# Designing a minibinder against shikimate kinase

The target is shikimate kinase from the Terrabacteria group; the chain shown may be one domain of it.

Target sequence: MSVLNSTILSKAIILVTGMSGTGKSSVLAELARRGHQTIDTDYDGWSELLEDLGQVWREDRIDALINEHNLGALFISGTVSNQWKFYPRFNAIVLLSAPLEVILERVATRKTNDYGKTTEQREEIINYFKTVEPLLRSGATFEIDTRKPIEQVATELELIITHPGIETI

Starting binder sequence: NERDKRLVKRLEKKVAAAKKELKELEDAGEGEDPDVGWRMFQLRFFIVFMEPYIEAIKKGQAPKDHLAFAD

Computed backbone of the complex, before any changes:
């Protein structure tokens, strides 16, 4: 492993966002296994519930995280209402996506999150897919369909940060 | 409960105001102005995330933001 890899990556901060069931946590786990710095904002106190706003990132913590990152890639995953404030701070904003029927199947079979298993909750997922995902897509600089192995998705994320001039994408 | 009802009413009023402002910006046709586009983006984020949150409060459920948008 050489200084060349560090030089190529110098500094990159990547948001990985998307609807529930697209594989955000799994992709971050694979990136962490590969040695990248990852922050899954679904956990570890990165988010909080504010009565007037719902679930949001703790902005002071996210700001400090970004300010303190000096070398290599930082992958931040999440889908929260205040993430838009930080979009100018990210080198890339990656939407993970899958067709609605795939998302519904993944949600129905997963054991990590019980949401989506009742008829009412499935209808909510369908509604949010139609209302929230288009907004996420409009703000994304890249999109990766996750109907492929998580290892391949992680590799595609690495390719985004290893190309000089990725700000054009 | 009465606190939840007051909260819902307050939040619905904010969402309605955001929708009104968004509509006005859309009708003005200035979305390609970066500042206007940024404000419209903010408003859309507010609306689409607040509506699920308001619905959870109305149902007397714990907010489901992380369950609906988290893995």
């Amino acid at each position: 492993m050489s200084v060349l890899n560090s030089t190529i990556l110098s500094k990159a901060i990547i948001l990985v966002t998307g609807m529930s069931g697209t594989g955000k946590s799994s992709v971050l786990a694979e990136l962490a296994r590969r040695g990248h710095q990852t922050i899954d904002t679904d956990y570890d106190g990165w988010s909080e519930l504010l009565e007037d706003l719902g679930q949001v990132w703790r902005e002071d913590r996210i700001d400090a995280l970004i300010n303190e990152h000096n070398l290599g890639a930082l992958f931040i995953s999440g889908t929260v209402s205040n993430q838009w404030k930080f979009y100018p701070r990210f080198n890339a904003i990656v939407l993970l996506s899958a067709p609605l029927e795939v998302i519904l199947e993944r949600v129905a079979t997963r054991k990590t999150n019980d949401y989506g298993k009742t008829t009412e909750q499935r209808e909510e997922i369908i509604n949010y897919f139609k209302t929230v995902e288009p907004l996420l897509r409009s703000g994304a600089t890249f999109e990766i369909d996750t109907r492929k192995p998580i290892e391949q998705v992680a590799t595609e994320l690495e390719l985004i940060i290893t190309h000089p001039g990725i700000e054009t994408i | 409960n009465e606190r939840d009802k007051r909260l819902v009413k307050r939040l619905e009023k904010k969402v309605a105001a955001a929708k009104k402002e968004l509509k006005e910006l859309e009708d003005a046709g200035e979305g390609e102005d970066p500042d206007v586009g940024w404000r419209m983006f903010q408003l859309r984020f507010f609306i689409v995330f607040m509506e699920p949150y308001i619905e959870a409060i109305k149902k007397g459920q714990a907010p489901k933001d992380h369950l609906a948008f988290a893995d």

None of these binders has been made or tested: the structures and the binding outcomes described here are all computed.

## 1. F45R

This variant replaces F45, in the middle of the binder's helix 2, with arginine. It ranks far worse than the starting design, which remains the incumbent.

In the incumbent, the F45 ring packs against target residues S81, Q83, W84 and L135, a largely greasy patch with some polar edges. With arginine there, the model no longer settles on a trustworthy placement for the binder, so no new contacts can be read. The likely problem is charge: arginine brings a positive group to a place where an aromatic ring had been packed against W84 and L135, and nothing acidic is among those neighbors to pair with it.

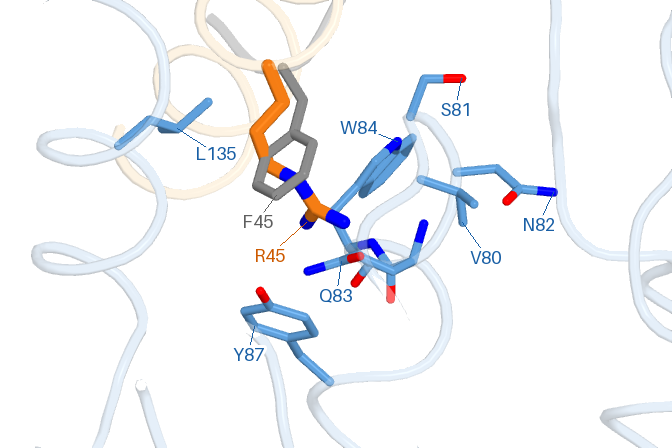
Close-up of F45R laid onto the earlier design's pose, with the old side chain in gray, the new one in orange and target residues including S81, Q83, W84 and L135 in blue. These views use one predicted model apiece and draw its polar contacts as dashes; only those that persist from model to model count as bonds in the text.

## 2. F49I

Here F49, one helical turn further along helix 2, becomes isoleucine. The variant ranks far worse, and the incumbent is kept.

F49 packs on the target's T79, V80, S81 and V132. I49 keeps no steady contact with the target at all. Isoleucine is just as nonpolar as phenylalanine, so the inference is about size: the smaller side chain seems not to fill the space that the ring occupied. Nearby, binder W38 exchanges P88 for Y87 and F46 picks up L53, while L11 loses D52 and F41 loses Y87. Those gains evidently do not make up for the empty place at 49.

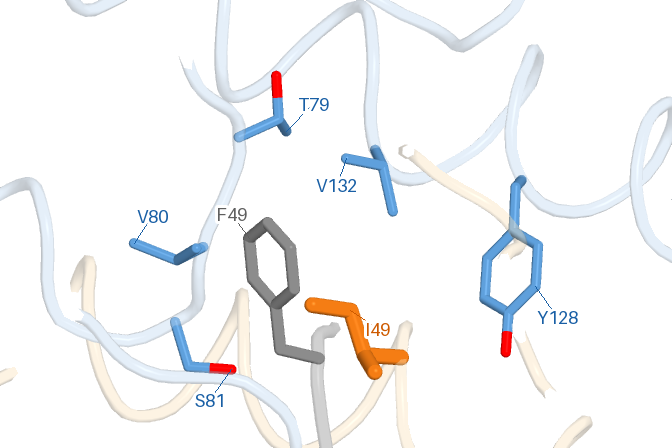
Close-up of F49I with target residues T79, V80, S81, Y128 and V132.

## 3. L67K

This variant replaces L67, in the short helix 3, with lysine. It ranks about level with the incumbent, which stays in place.

L67 packs on the target's N113 and Y115. K67 still packs on both, and its backbone also hydrogen-bonds to N113. The whole pose shifts, however. At the other end of the interface, L7 loses E51, R10 loses its salt bridge with D52, and L11 moves from D52 to E51, while W38 gains Q83 and Y87. A plausible reading is that lysine's long carbon chain can cover the same neighbors as leucine, at a spot polar enough to accept its charge. The shift in pose makes that a tentative conclusion.

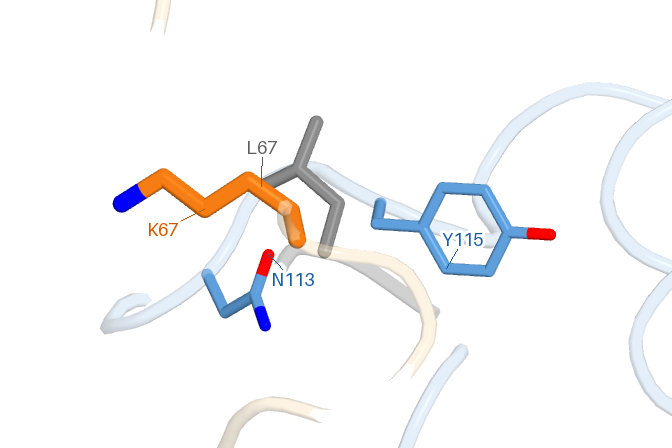
Close-up of L67K with target residues N113 and Y115.

## 4. F69S

F69, in the binder's C-terminal loop, is replaced by serine. By the model, this variant is about as likely to bind as the incumbent, and it is not carried forward.

On paper the change looks costly. F69 packs on the target's M19, T79, Y128 and V132, and its backbone hydrogen-bonds to K24. S69 has none of that packing; its backbone bonds to S20 instead, a partner that A70's backbone gives up. Around it, H66 gains Y115, L67 trades Y115 for Y128, and A68 loses Y128. The contacts do not explain why so large a loss of greasy surface leaves the ranking level. The tail may simply have room to rearrange.

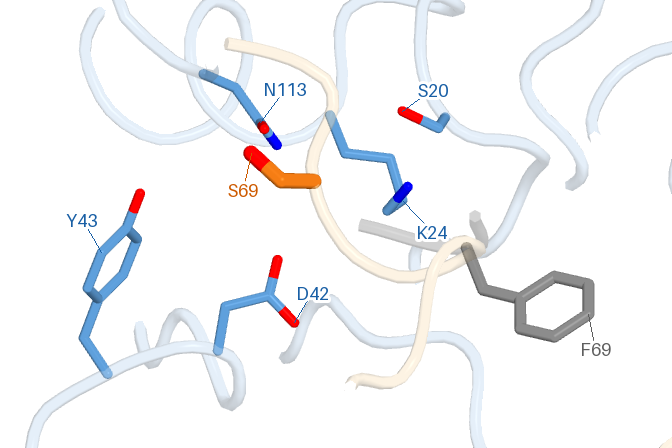
Close-up of F69S, with the old binder laid onto the new pose and target residues S20, K24, D42, Y43 and N113.

## 5. F49Y

In this variant F49, in helix 2, becomes tyrosine. Its ranking is far worse, so the incumbent does not change.

The new residue keeps an aromatic ring but adds a polar hydroxyl. Of the original neighbors T79, V80, S81 and V132, Y49 retains only S81. It now packs on G54, its side chain hydrogen-bonds to the backbone of Q55, and its own backbone bonds to Y128. F45 is displaced as well, leaving Q83, W84 and L135 for V80 and V132. The inference is that the hydroxyl is poorly suited to the nonpolar surroundings of V80 and V132, and that the hydrogen bonds it finds elsewhere do not repay the disturbed packing.

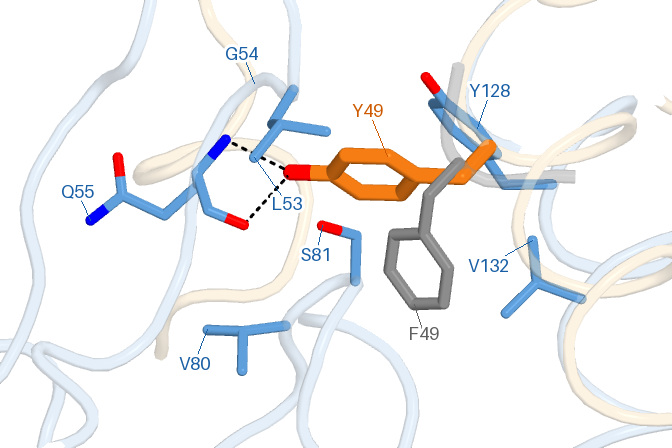
Close-up of F49Y with target residues L53, G54, Q55, V80, S81, Y128 and V132.

## 6. R10K

R10, in helix 1, is replaced by lysine. Predicted binding is essentially unchanged, and the incumbent stays.

R10 forms a salt bridge with the target's D52, and K10 forms the same one. Both side chains are long and positively charged, which probably accounts for the even result: what D52 appears to ask for is a positive charge within reach, not arginine in particular.

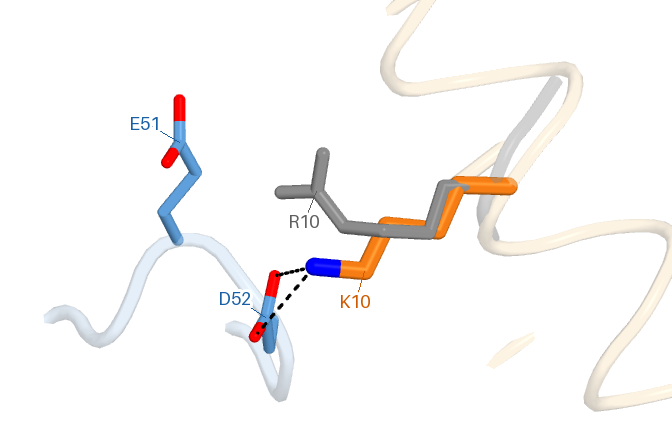
Close-up of R10K with target residues E51 and D52.

## 7. F41W

This variant puts tryptophan in place of F41, near the start of helix 2. It ranks on a par with the incumbent, which is retained.

F41 packs on the target's W84, Y87, L135 and G139. The larger W41 keeps L135 and G139, adds S138, and gives up W84 and Y87; nearby, W38 gains K85. The ring has thus turned its attention from one side of the groove to the other. Since both residues are big and aromatic, the site probably has enough room and greasy surface for either, with no net gain from the extra bulk.

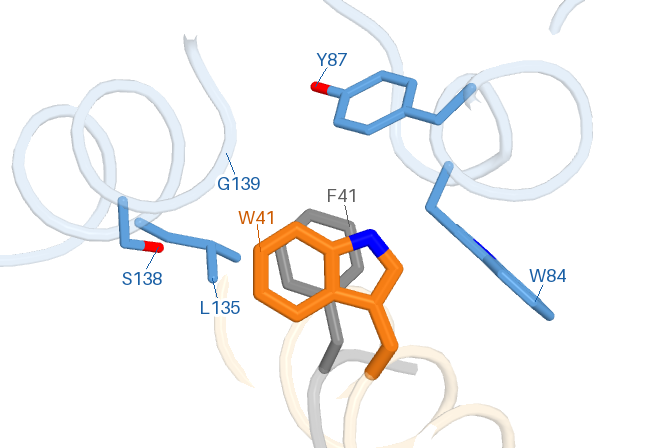
Close-up of F41W with target residues W84, Y87, L135, S138 and G139.

## 8. R44K

R44, also in helix 2, becomes lysine. The computed outcome is again no real change, and the incumbent is kept.

R44 lies against the target's L135, and K44 does the same. Neither forms a salt bridge with the target, so the contact is made by the side chain's length rather than by its charge. That would explain why one long, positively charged residue substitutes for another without consequence. Elsewhere, H66 gains a contact with Q55, with no visible benefit to the ranking.

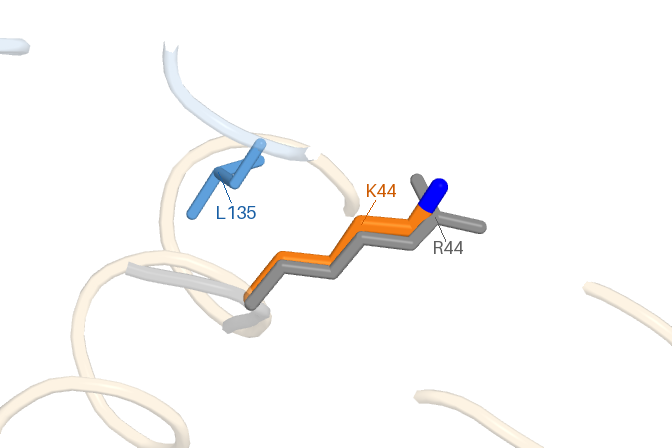
Close-up of R44K with target residue L135.

## 9. Y53G

This variant replaces Y53, in the second half of helix 2, with glycine. Computed binding goes down by a large margin, and the incumbent stands.

The Y53 side chain hydrogen-bonds to the backbone of the target's E51 and packs on E51, L53 and G54. Glycine has no side chain to do either, and G53 makes no steady contact. The pose shifts too: R10 loses its salt bridge with D52, W38 moves from P88 to Y87, and F45 swaps Q83 for V80, while F46 gains L53. The simplest inference is that removing a large side chain leaves this edge of the interface unsecured, and distant contacts go with it.

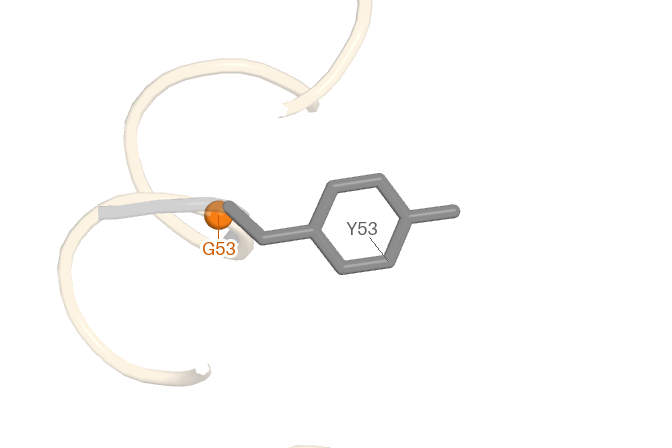
Close-up of Y53G, with the old binder laid onto the new pose and no target residue close enough to be drawn.

## 10. F41R

F41, in helix 2, is replaced by arginine. The variant ranks far worse than the incumbent, which carries on.

F41's neighbors on the target are W84, Y87, L135 and G139. With R41, the model cannot place the binder with confidence, so there are no dependable new contacts to describe. Tryptophan at this position kept pace with phenylalanine, which suggests that size is not the obstacle. More likely, a charged group is out of place on a surface that accepts large aromatic rings.

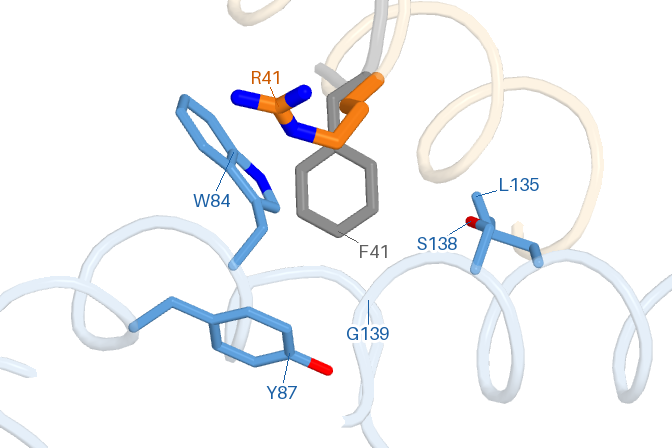
Close-up of F41R laid onto the earlier design's pose, with target residues W84, Y87, L135, S138 and G139.

## 11. F49M

Here F49, in helix 2, becomes methionine. This variant ranks about the same as the incumbent and is not carried forward.

M49 packs on the target's V80, S81 and V132, losing only T79 from the phenylalanine's set, and F46 gains L53. Compared with the isoleucine and tyrosine variants, the result is informative. Methionine is longer than isoleucine and lacks tyrosine's hydroxyl. Position 49 therefore seems to need a side chain that is both long enough and nonpolar, while an aromatic ring is not essential.

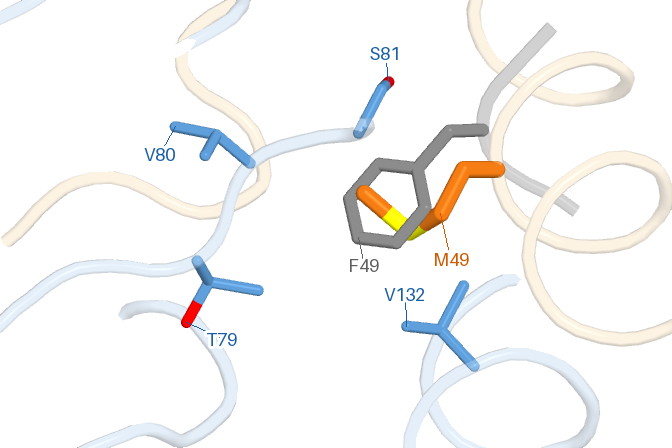
Close-up of F49M with target residues T79, V80, S81 and V132.

## 12. P52I

P52, in helix 2 just before Y53, is replaced by isoleucine. This variant ranks better than the incumbent and takes its place, so P52I is carried forward.

P52 packs on the target's Y128, and so does I52. The local partner is the same, but isoleucine offers a somewhat larger greasy surface to that ring, which may be part of the benefit. Further along the helix, W38 gains Y87 and F49 gains L135. The contacts cannot say how much of the improvement comes from position 52 itself and how much from these neighbors.

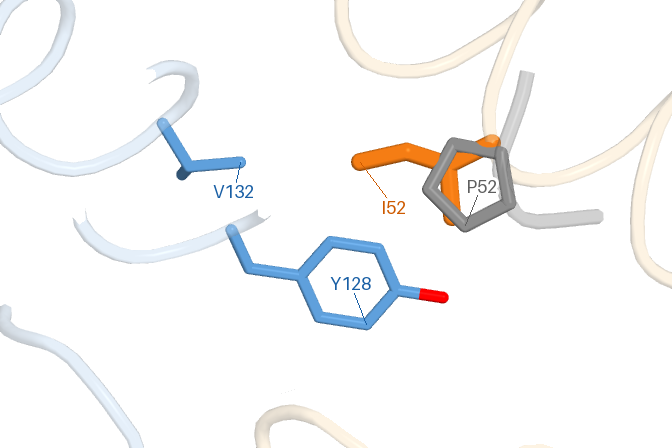
Close-up of P52I with target residues Y128 and V132.

## 13. A70R

Working from the new incumbent, this variant replaces A70, in the C-terminal loop, with arginine. The model sees no meaningful difference, and the incumbent with I52 stays.

A70's backbone hydrogen-bonds to the target's S20 and N113, and the residue packs on D42. R70 keeps the backbone bond to S20 and the packing on D42, adds Y43, and loses N113. A positive side chain beside the acidic D42 is reasonable chemistry, but no salt bridge forms in the model, which may be why the added charge brings no advantage.

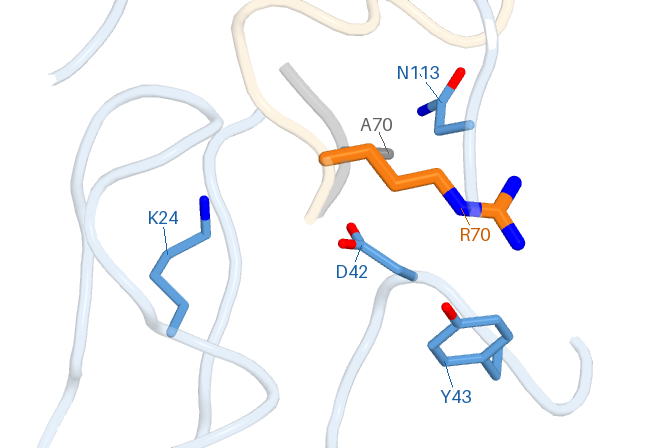
Close-up of A70R with target residues K24, D42, Y43 and N113.

## 14. R10K

R10, in helix 1, is replaced by lysine, now with I52 in the background. The variant ranks level with the incumbent, which does not change.

As in the original background, the salt bridge with the target's D52 is present before and after. The likely reason is also the same: either residue supplies the positive charge. Changing position 52 has not made the interface more particular about which one does so.

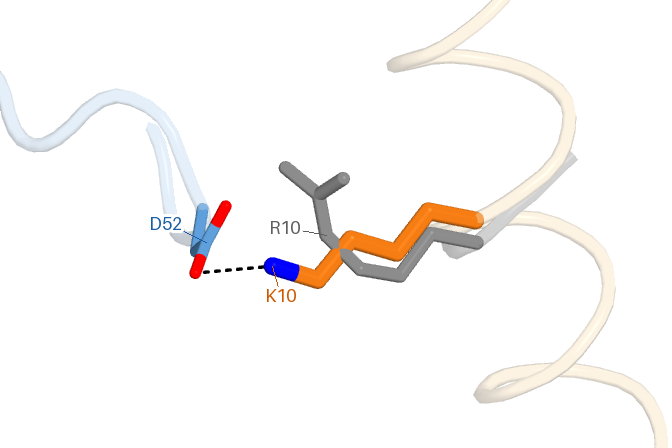
Close-up of R10K with target residue D52.

## 15. K59Q

This variant replaces K59, toward the end of helix 2, with glutamine. It is about as likely to bind as the incumbent, by the model, and the incumbent is kept.

K59 forms salt bridges with the target's E120 and E124. Glutamine is polar but uncharged, so it cannot form them, and Q59 makes only a slight contact with E124. That this loss leaves the ranking level suggests the salt bridges contribute little to predicted binding, perhaps because charged groups at a surface are also well served by water.

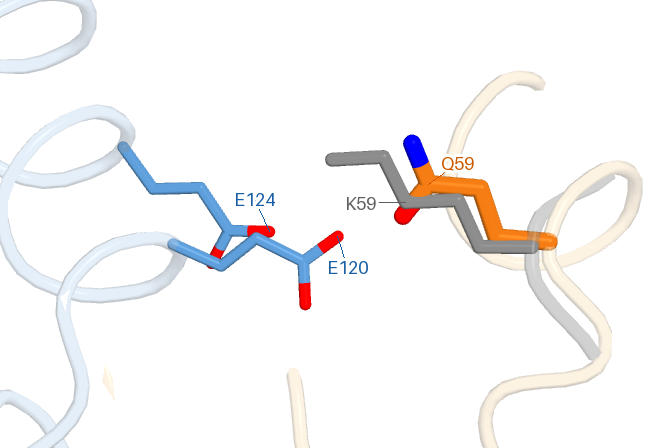
Close-up of K59Q with target residues E120 and E124.

## 16. D71Q

D71, the binder's last residue, becomes glutamine. Predicted binding is stronger than for the incumbent, and D71Q joins P52I in the new one.

The contacts alone would not have foretold this. The D71 side chain hydrogen-bonds to the backbone of the target's G21, G23, K24 and S25 and forms a salt bridge with K24, while its backbone bonds to D42. Q71 gives all of that up: its backbone bonds to S20, and it packs on D42. F69 loses T79 and its backbone bond to K24, and A68 loses Y128. In return, V48 gains T131, and H66 packs on G54 and hydrogen-bonds through its side chain to the backbone of Q55. One possible factor is that glutamine removes a negative charge from beside the acidic D42, but the contacts do not settle the matter.

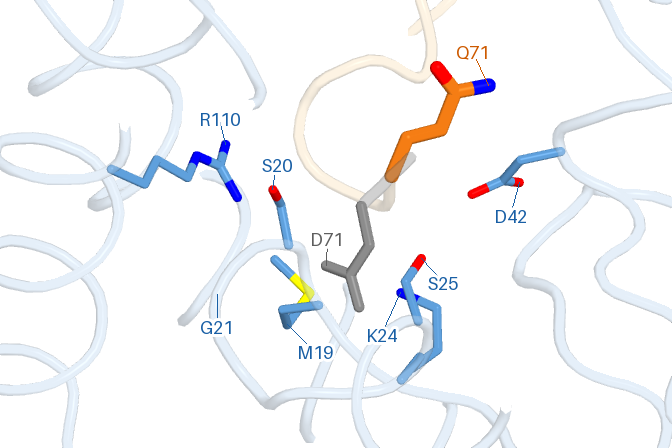
Close-up of D71Q with target residues M19, S20, G21, K24, S25, D42 and R110.

## 17. E32D

E32, in the loop between helices 1 and 2, is replaced by aspartate. The ranking barely moves, and the incumbent remains.

Neither E32 nor D32 has a steady contact with the target. The replacement also preserves the negative charge and shortens the side chain only a little, so an even result is what one would expect.

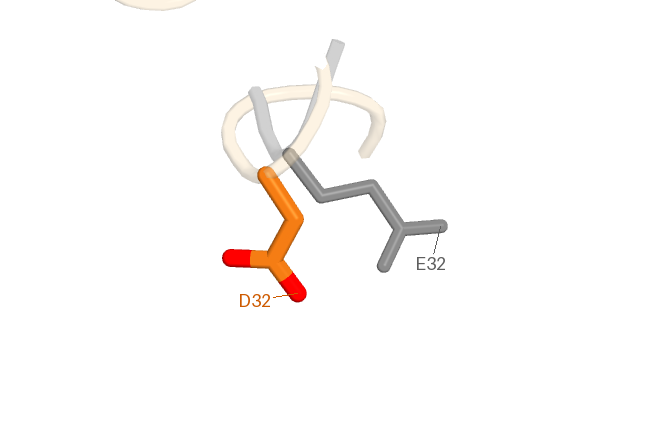
Close-up of E32D, with no target residue close enough to be drawn.

## 18. A70V

In this variant A70, in the C-terminal loop, becomes valine. It ranks about the same as the incumbent, which is retained.

In the current incumbent, A70's backbone hydrogen-bonds to the target's K24 and the residue packs on T79. V70 keeps both and adds M19, as a slightly larger greasy side chain might. Meanwhile F49 loses V132 and H66 loses Q55. The small local gain may be offset by these losses; either way, predicted binding does not improve.

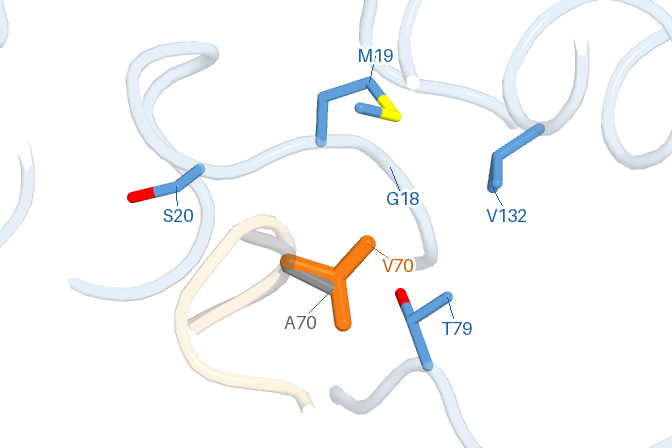
Close-up of A70V with target residues G18, M19, S20, T79 and V132.

## 19. G37A

G37, at the start of helix 2, is replaced by alanine. The variant is neither better nor worse by any clear margin, and the incumbent is kept.

Neither residue touches the target steadily. Alanine adds only a small nonpolar group, and at a position facing away from the interface there is little for it to change in predicted binding.

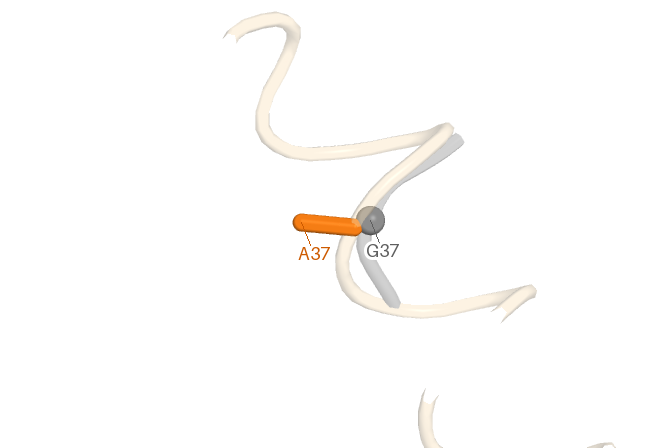
Close-up of G37A, with no target residue close enough to be drawn.

## The final design

The best design overall is the starting binder with P52I/D71Q. It ranks far better than the start, and its interface is predicted with confidence.

Final binder sequence: NERDKRLVKRLEKKVAAAKKELKELEDAGEGEDPDVGWRMFQLRFFIVFMEIYIEAIKKGQAPKDHLAFAQ

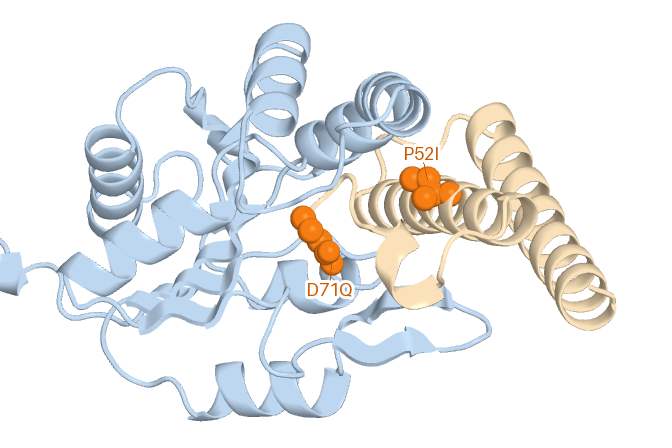
The whole final complex, with the target in pale blue, the binder in pale orange and the side chains that differ from the start as orange spheres.

## What this target wants from a binder

The predictions favor a binder whose helix 2 presents a continuous greasy face to the target. F41 and F45 sit at its heart, against W84, Y87 and L135. Position 41 accepts phenylalanine or tryptophan, and arginine fares far worse at either position. Position 49, facing V80, S81 and V132, favors a long nonpolar side chain: phenylalanine and methionine rank alike, while the smaller isoleucine and the more polar tyrosine fall far behind.

Further along the helix, Y53 appears important for its packing on L53 and G54 and its hydrogen bond to the backbone of the target's E51. Only glycine was tried there, so the predictions show that a substantial side chain matters, not that it must be tyrosine. At position 52, against Y128, isoleucine is favored over proline.

The charged contacts are more forgiving. Near the target's D52, position 10 works equally well with arginine or lysine; whether it needs a charge at all was not tested. The salt bridges from K59 to E120 and E124 look dispensable. Position 44 accepts either long, positively charged residue against L135.

The C-terminal tail tolerates much: lysine at 67, serine at 69, and arginine or valine at 70 all rank about level. At 71, glutamine is favored over aspartate even though it gives up a salt bridge and several hydrogen bonds, a reminder that a richer set of contacts need not mean stronger predicted binding. The reason there remains uncertain. Mild changes at positions that do not touch the target, such as 32 and 37, offer little.

What to avoid, then, is a charge in the aromatic center of helix 2, a short or polar side chain at 49, and the loss of the side chain at 53.